# Side-chain changes in a minibinder against a Knr4/Smi1-like protein

Target, a Knr4/Smi1-like domain-containing protein from Streptomycetaceae (possibly a single domain of it): MAAALRGGLTSTVVHVNDLEACFGQPRGYSTVDAWEELEAAVGPLPSDYKEFVAAYGPGVVGGFLHVLHPASAGHGMFEIMERMAPLYQELVPGPIPHPVFPSEPGMVQWAITVEGDACFLVPRPGGGWRIGVWFRQWAQWEEYEDSVPDWLLRQAGGTLVIDGLPLHVRGGFVPVD

Starting minibinder, 76 residues: SREEREELLERFRENVRENLRDVRDADDDLVRALVRVAIELFVDVMEFFGVDEEEIEEAVEEAEERFDEFLRRRRR

The two are predicted to dock like this:
Amino acid sequence: MAAALRGGLTSTVVHVNDLEACFGQPRGYSTVDAWEELEAAVGPLPSDYKEFVAAYGPGVVGGFLHVLHPASAGHGMFEIMERMAPLYQELVPGPIPHPVFPSEPGMVQWAITVEGDACFLVPRPGGGWRIGVWFRQWAQWEEYEDSVPDWLLRQAGGTLVIDGLPLHVRGGFVPVD
Amino acid sequence: SREEREELLERFRENVRENLRDVRDADDDLVRALVRVAIELFVDVMEFFGVDEEEIEEAVEEAEERFDEFLRRRRR
Repeated sequence: MAAALRGGLTSTVVHVNDLEACFGQPRGYSTVDAWEELEAAVGPLPSDYKEFVAAYGPGVVGGFLHVLHPASAGHGMFEIMERMAPLYQELVPGPIPHPVFPSEPGMVQWAITVEGDACFLVPRPGGGWRIGVWFRQWAQWEEYEDSVPDWLLRQAGGTLVIDGLPLHVRGGFVPVD
Repeated sequence: SREEREELLERFRENVRENLRDVRDADDDLVRALVRVAIELFVDVMEFFGVDEEEIEEAVEEAEERFDEFLRRRRR
């Protein structure tokens, strides 16, 4: 039981009370499952990220960071990547150091901020994913080893403070349709 | 809300001004690539918050004209 709970899904179960303290009760969000198509192209995405998005749906963290959903019509993760990937690729390699989906391997965008920053899942060479952030104003790239829910919780809880991402000042999650 | 949508449009306009200041030493191709990414990310944000499509289009056209003028003025 405990060992099975530590493989991705256990992160979601262990984090439920922490997530609720910072972001409120999960809403349960069910839309067309576009992740199967995306994962066929990029490989498995992190289970704890997918469970977070399934629990909370698309929405805005701290009034600042919009978490995308793969199945949202018109504003879904898939649709944004189709639009943005050719543009990002003009900056690769360079200001953006890694290729973007549909390249293989390729990063997958999971969030946008109200300042036009972009957050990615960055494939690790041996499998798995880390977080990468494009900070638009400074044309800077930063990477973090956290899972998505841990990265968000550490900022909301104040143990990770990132210049230009004021999530430590305000918590909260406002769902979007 | 209406106030949130107006704030996003003003942020976009301010970001256009900042981008012009921030790219003065980059070559033209890099400037175009950075500007395209910035504009499209803001379009996604504005659409997410329900800014009217005509307002987005007008703001984007204004931004593109300012960047084109910036690039022309850099060359003699």

The starting binder laid its second helix across a largely nonpolar stretch of the target that included Met84, Leu87, Tyr88, Leu91, Ile112, Val114 and Trp134. Polar contacts bordered this patch: the second helix formed salt bridges to the target's Arg83 and Glu90, while the first helix reached its Glu115 and Arg136.

All structures and binding effects described here were computed, and none was measured. Each round introduced one or two mutations into the template, meaning the best design up to that point.

## The middle of the second helix

Round 1 put leucine in place of Val37, and the variant was predicted to bind more tightly than the starting template. Valine had rested against the target's Leu87, Tyr88 and Leu91. Leucine kept Tyr88 and reached Trp134, although it gave up steady contact with the two leucines in this model. Its extra length probably let it sit deeper among the aromatic rings, and leucine also suits a helix better than the β-branched valine. The mutation was carried forward.

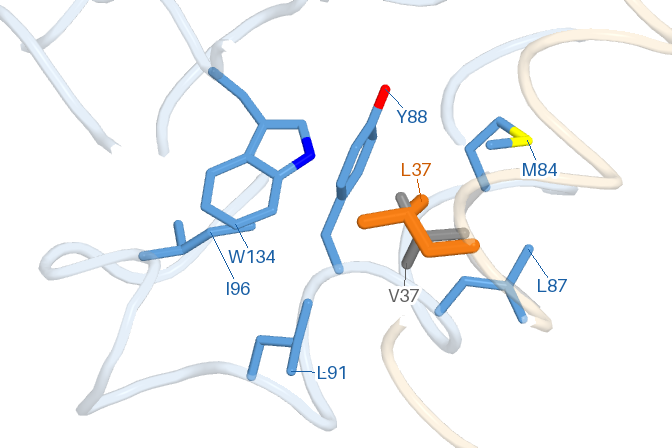
Leucine (orange) in place of Val37 (gray), with target residues in blue, including Leu87, Tyr88, Leu91 and Trp134. Throughout, dashed lines are the polar contacts of just the one model drawn; some don't hold up in repeat predictions, and the text doesn't count them.

In round 2, isoleucine in place of Asp44 had a favorable computed effect on binding. Aspartate had offered only a salt bridge to the target's Arg83, whereas isoleucine packed against Ile80, Arg83, Met84 and Ile112. The binder's Glu47 took up a salt bridge with Arg83 and also hydrogen-bonded to the target's His75. The position thus appeared to face a greasy surface, which could be covered without leaving the arginine unpaired. Ile44 joined the template.

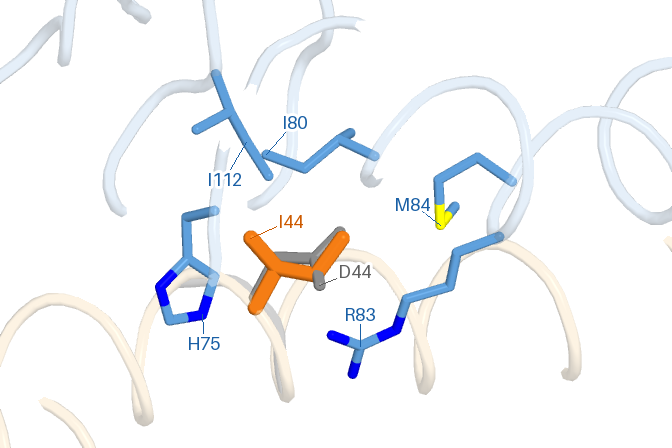
Isoleucine in place of Asp44, with the target's His75, Ile80, Arg83, Met84 and Ile112.

Round 3 tested alanine in place of Glu40, which gave a binder predicted to be about equivalent to the template. Glutamate had formed a salt bridge with the target's Arg83 and lain along Met84 and Leu87; alanine touched only Met84. The bridge seemed dispensable, perhaps because Glu47 also paired with that arginine. The template was unchanged.

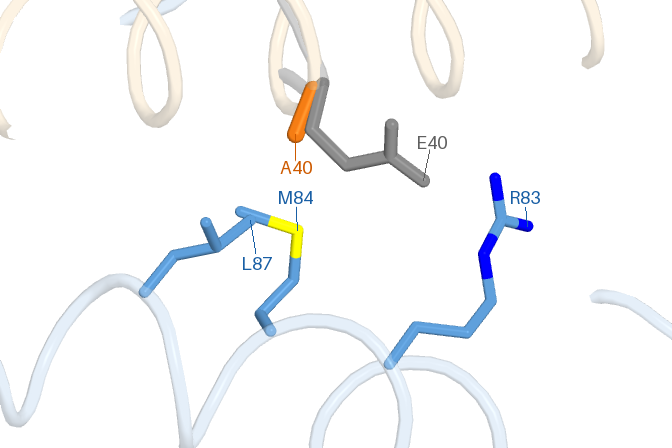
Alanine in place of Glu40, beside the target's Arg83, Met84 and Leu87.

Histidine in place of Glu40, in round 4, roughly matched the template in modelled binding. The ring preserved the packing on the target's Met84 and Leu87 but not the salt bridge. Nearby, the binder's Ile44 lost contact with Arg83 and its Glu47 settled against His75. Since neither this side chain nor the smaller alanine changed the outcome, packing at position 40 probably contributed little. Glutamate was retained.

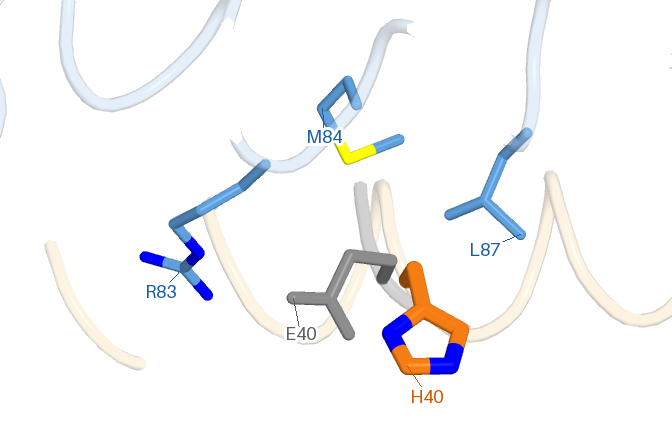
Histidine in place of Glu40, beside the target's Arg83, Met84 and Leu87.

## The two ends of the second helix

Round 5 combined glutamate in place of Ile44 with serine in place of Phe48, and the pair lowered predicted binding. Glu44 formed a salt bridge with the target's Arg83 but left Ile80, Met84 and Ile112. Phenylalanine had packed against the target's His66, Leu68, His75 and Ile112; serine hydrogen-bonded to His66 and touched His75 but missed both aliphatic residues. The binder's Val45 and Phe49 also came away from Val114. The new polar contacts apparently could not repay the lost nonpolar burial, though the cost could not be divided between the mutations. Both were discarded.

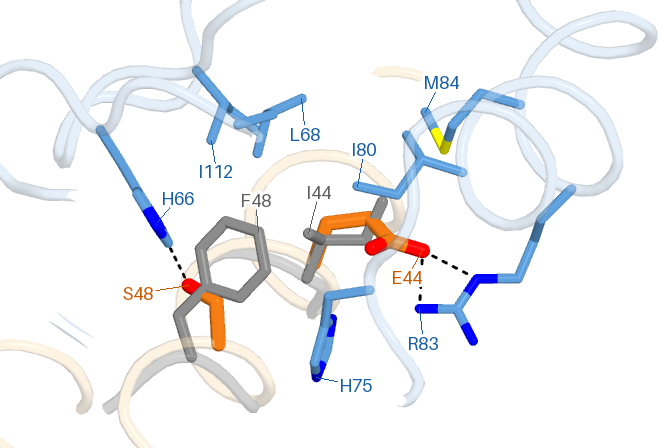
Glutamate in place of Ile44 and serine in place of Phe48, with the target's His66, Leu68, His75, Ile80, Arg83, Met84 and Ile112.

With isoleucine in place of Leu30 and glutamine in place of Arg36, the round 6 variant and the template were predicted to bind about equally. Leu30 had only grazed the target's Leu91 and Pro95, and isoleucine grazed Leu91 alone. At position 36, arginine and glutamine each brushed Leu87 in these models. Such marginal contacts presumably left little to gain or lose, and neither mutation was kept.

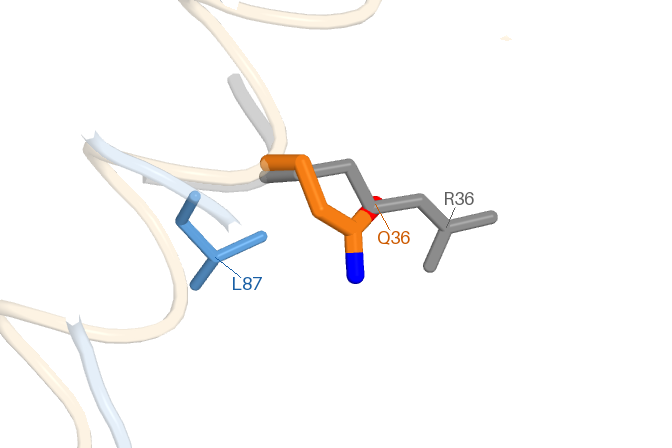
Glutamine in place of Arg36, near the target's Leu87.

## The first helix and its surroundings

Round 7 introduced asparagine in place of both Asp22 and Phe42, with a favorable effect on computed binding. Asp22, on the first helix, had made no lasting contact, but Asn22 hydrogen-bonded to the backbone of the target's Gln137. An amide can donate a hydrogen bond to a backbone carbonyl, which a carboxylate cannot. On the second helix, Phe42 had packed against the target's Glu115 and Arg136, which the smaller asparagine only skimmed. The binder's Glu18 also gained packing on Gln137, and its Asn19 bonded to the backbone of Arg136. Removing a bulky ring may have let the first helix settle closer, but neither mutation was tested alone. Both entered the template.

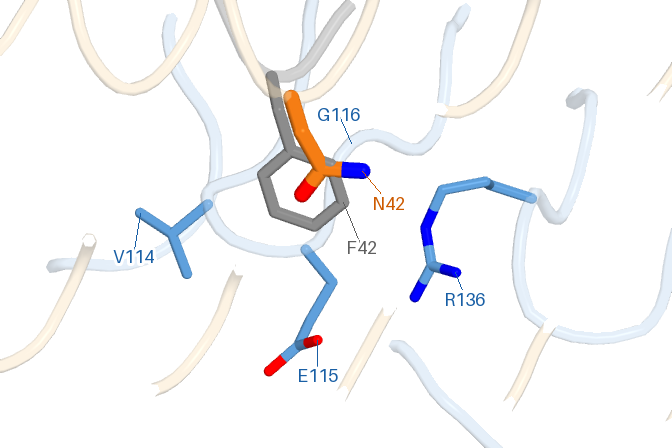
Asparagine in place of Phe42, with the target's Val114, Glu115, Gly116 and Arg136.

Glutamine in place of Glu18, in round 8, yielded an essentially equivalent binder by prediction. Glutamate had both hydrogen-bonded to and packed against the target's Gln137, and glutamine kept only the packing. The bond was probably worth little, as is common where water can satisfy the same groups. The template kept Glu18.

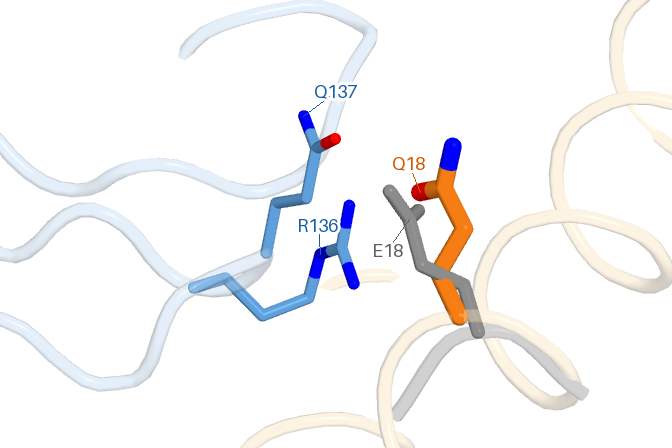
Glutamine in place of Glu18, beside the target's Arg136 and Gln137.

Round 9 paired aspartate in place of Glu18 with methionine in place of Phe48, and the variant was computed to perform on a par with the template. The shorter aspartate hardly reached the target's Gln137. Methionine lost phenylalanine's contact with Ile80 but retained His66, Leu68, His75 and Ile112. Unless the two effects cancelled, position 48 seemed to accept a large nonpolar side chain without a ring. Neither mutation was adopted.

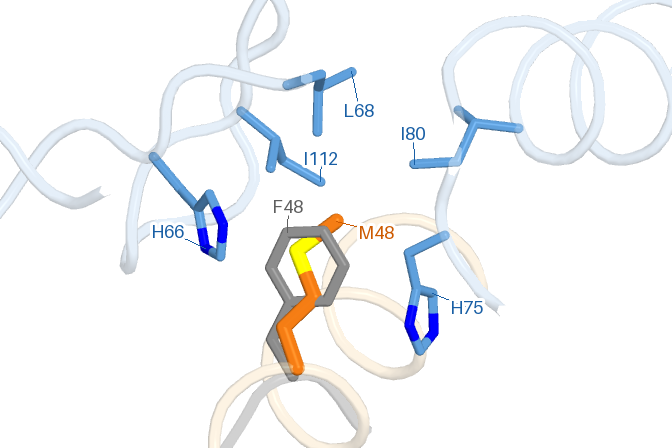
Methionine in place of Phe48, among the target's His66, Leu68, His75, Ile80 and Ile112.

In round 10, proline in place of Asp28 left predicted binding much as it was. Neither residue made a persistent contact with the target. Proline is often tolerated near the start of a helix, which may explain why the second helix accepted it here. Asp28 remained.

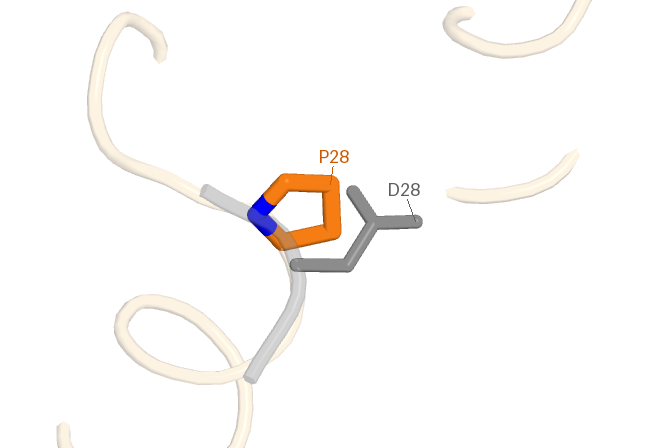
Proline in place of Asp28, with no target residue close enough to be drawn.

## Around the target's Arg136 to Ala139

Round 11 put glycine in place of Ala38, and variant and template were expected to bind about the same. Alanine's methyl group had packed on the target's Arg136, which glycine scarcely contacted. The binder's Leu37 gained contact with Leu87, while its Asn19 lost the bond to the Arg136 backbone and its Arg36 lost a salt bridge to Glu90. These shifts may have been minor or may have offset one another. Alanine was kept.

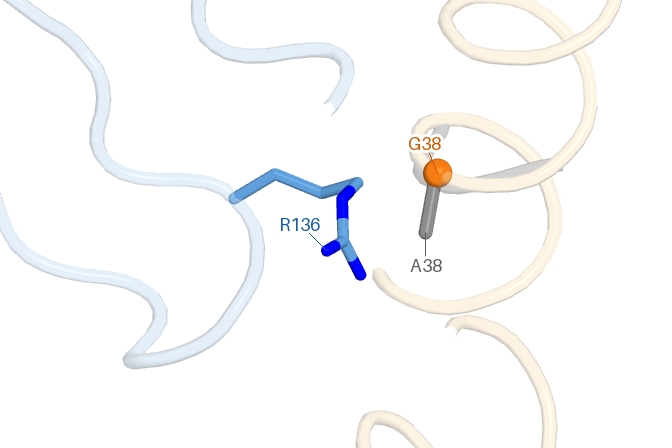
Glycine in place of Ala38, beside the target's Arg136.

For phenylalanine in place of Asn19, in round 12, the predicted effect on binding was favorable. Asparagine had packed on the target's Arg136 and hydrogen-bonded to it, including to its backbone. Phenylalanine gave up those bonds and lay against both Arg136 and Gln137. The binder's Asn15 shifted its packing from Arg136 to Gln137, where it gained a backbone hydrogen bond, and Glu18 ceased to pack on Gln137. Arginine and glutamine have long stems and flat ends on which a ring can rest, and that broader contact plausibly outweighed the lost bonds. Phe19 was carried forward.

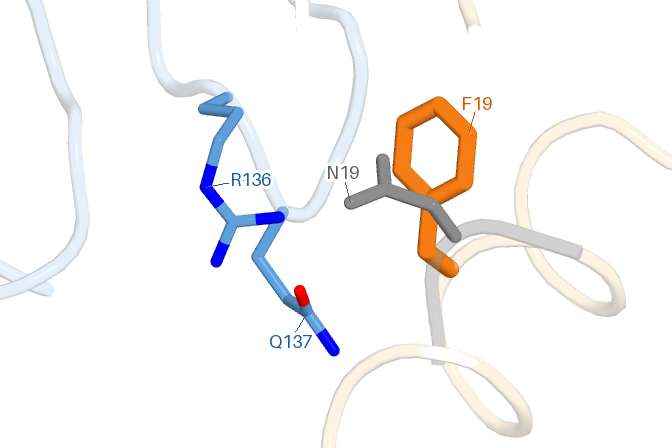
Phenylalanine in place of Asn19, with the target's Arg136 and Gln137.

Glutamine in place of Val23 made the round 13 variant a weaker predicted binder than the template. Valine had lightly touched the target's Ala139, and glutamine just as lightly touched Trp138 and Ala139. The larger changes lay elsewhere: the binder's Asn22 lost its packing on Trp138, and Leu41 and Asn42 left Arg136, although Leu41 gained Ile112. The longer, polar side chain may have disturbed how the two helices sat on the target. Val23 was retained.

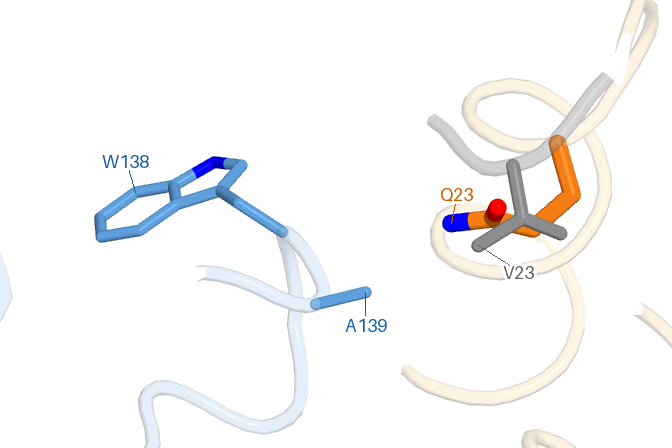
Glutamine in place of Val23, near the target's Trp138 and Ala139.

## Other positions on the second helix

In round 14, phenylalanine in place of Val35 underperformed the template in modelled binding. Neither side chain was in steady contact with the target, so direct contacts did not explain the result. However, the binder's Asn15 and Phe19 both lost their hold on Gln137, while Asn15 bonded to Arg136 and Arg11 packed on Val114 and Glu115. The bulky ring may have displaced the first helix from within the binder. The mutation was dropped.

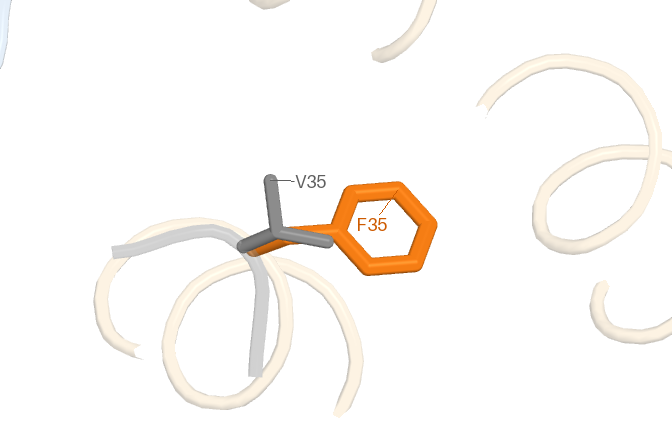
Phenylalanine in place of Val35, with no target residue near enough to be shown.

Round 15 introduced glycine in place of Glu40, which left computed binding largely intact. The salt bridge to the target's Arg83 disappeared, and only faint contact with Met84 and Leu87 remained. As with histidine, the binder's Ile44 left Arg83 and its Glu47 packed on His75. This again suggested that the side chain at position 40 mattered little. The template stood.

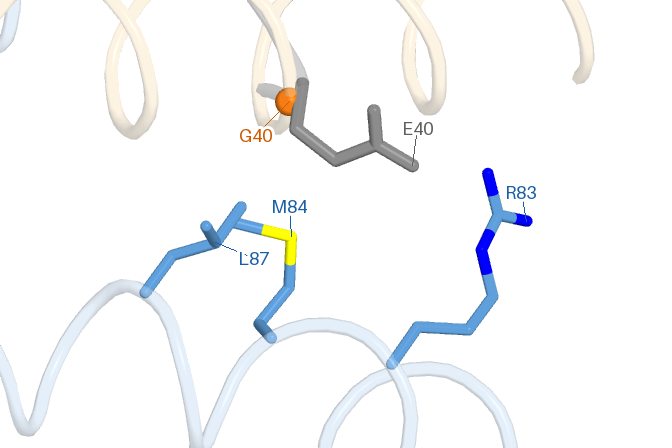
Glycine in place of Glu40, beside the target's Arg83, Met84 and Leu87.

## The interface as a whole

The best design was the round 12 variant, which carried Phe19, Asn22, Leu37, Asn42 and Ile44. It was predicted to bind far better than the starting design, and its interface was modelled with confidence.

Final sequence: SREEREELLERFRENVREFLRNVRDADDDLVRALVRLAIELNVIVMEFFGVDEEEIEEAVEEAEERFDEFLRRRRR

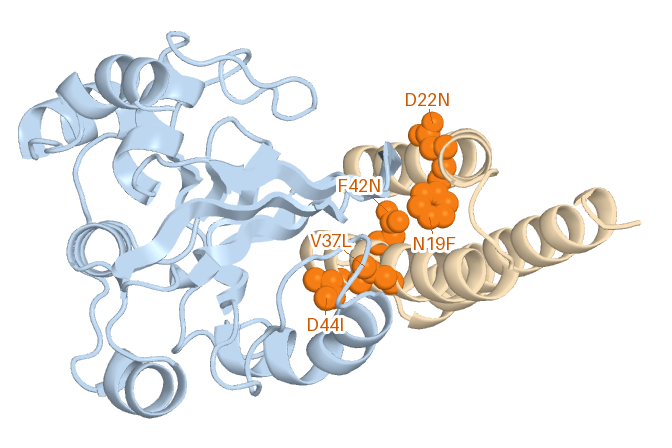
The final complex, with the target in pale blue, the binder in pale orange and the side chains that differ from the start as orange spheres.

The predictions favored a continuous nonpolar face on the binder's second helix: leucine at 37 against the target's Tyr88 and Trp134, isoleucine at 44 against Ile80, Met84 and Ile112, and phenylalanine, or probably methionine, at 48 against His66, Leu68 and His75. The binder's Leu34, Leu41, Val45 and Phe49 completed this face but were never varied. Along the target's Arg136 and Gln137, the models favored an aromatic ring at binder position 19 and, as a pair, asparagines at 22 and 42.

Binder positions 18, 28, 30, 36, 38 and 40 tolerated the mutations tried, so their polar contacts appeared to be secondary. The predictions argued against making 44 and 48 polar together, even in exchange for a salt bridge and a hydrogen bond. They also disfavored glutamine at 23 and phenylalanine at 35, where side chains with little or no target contact seemed able to unsettle the residues that carried the interface.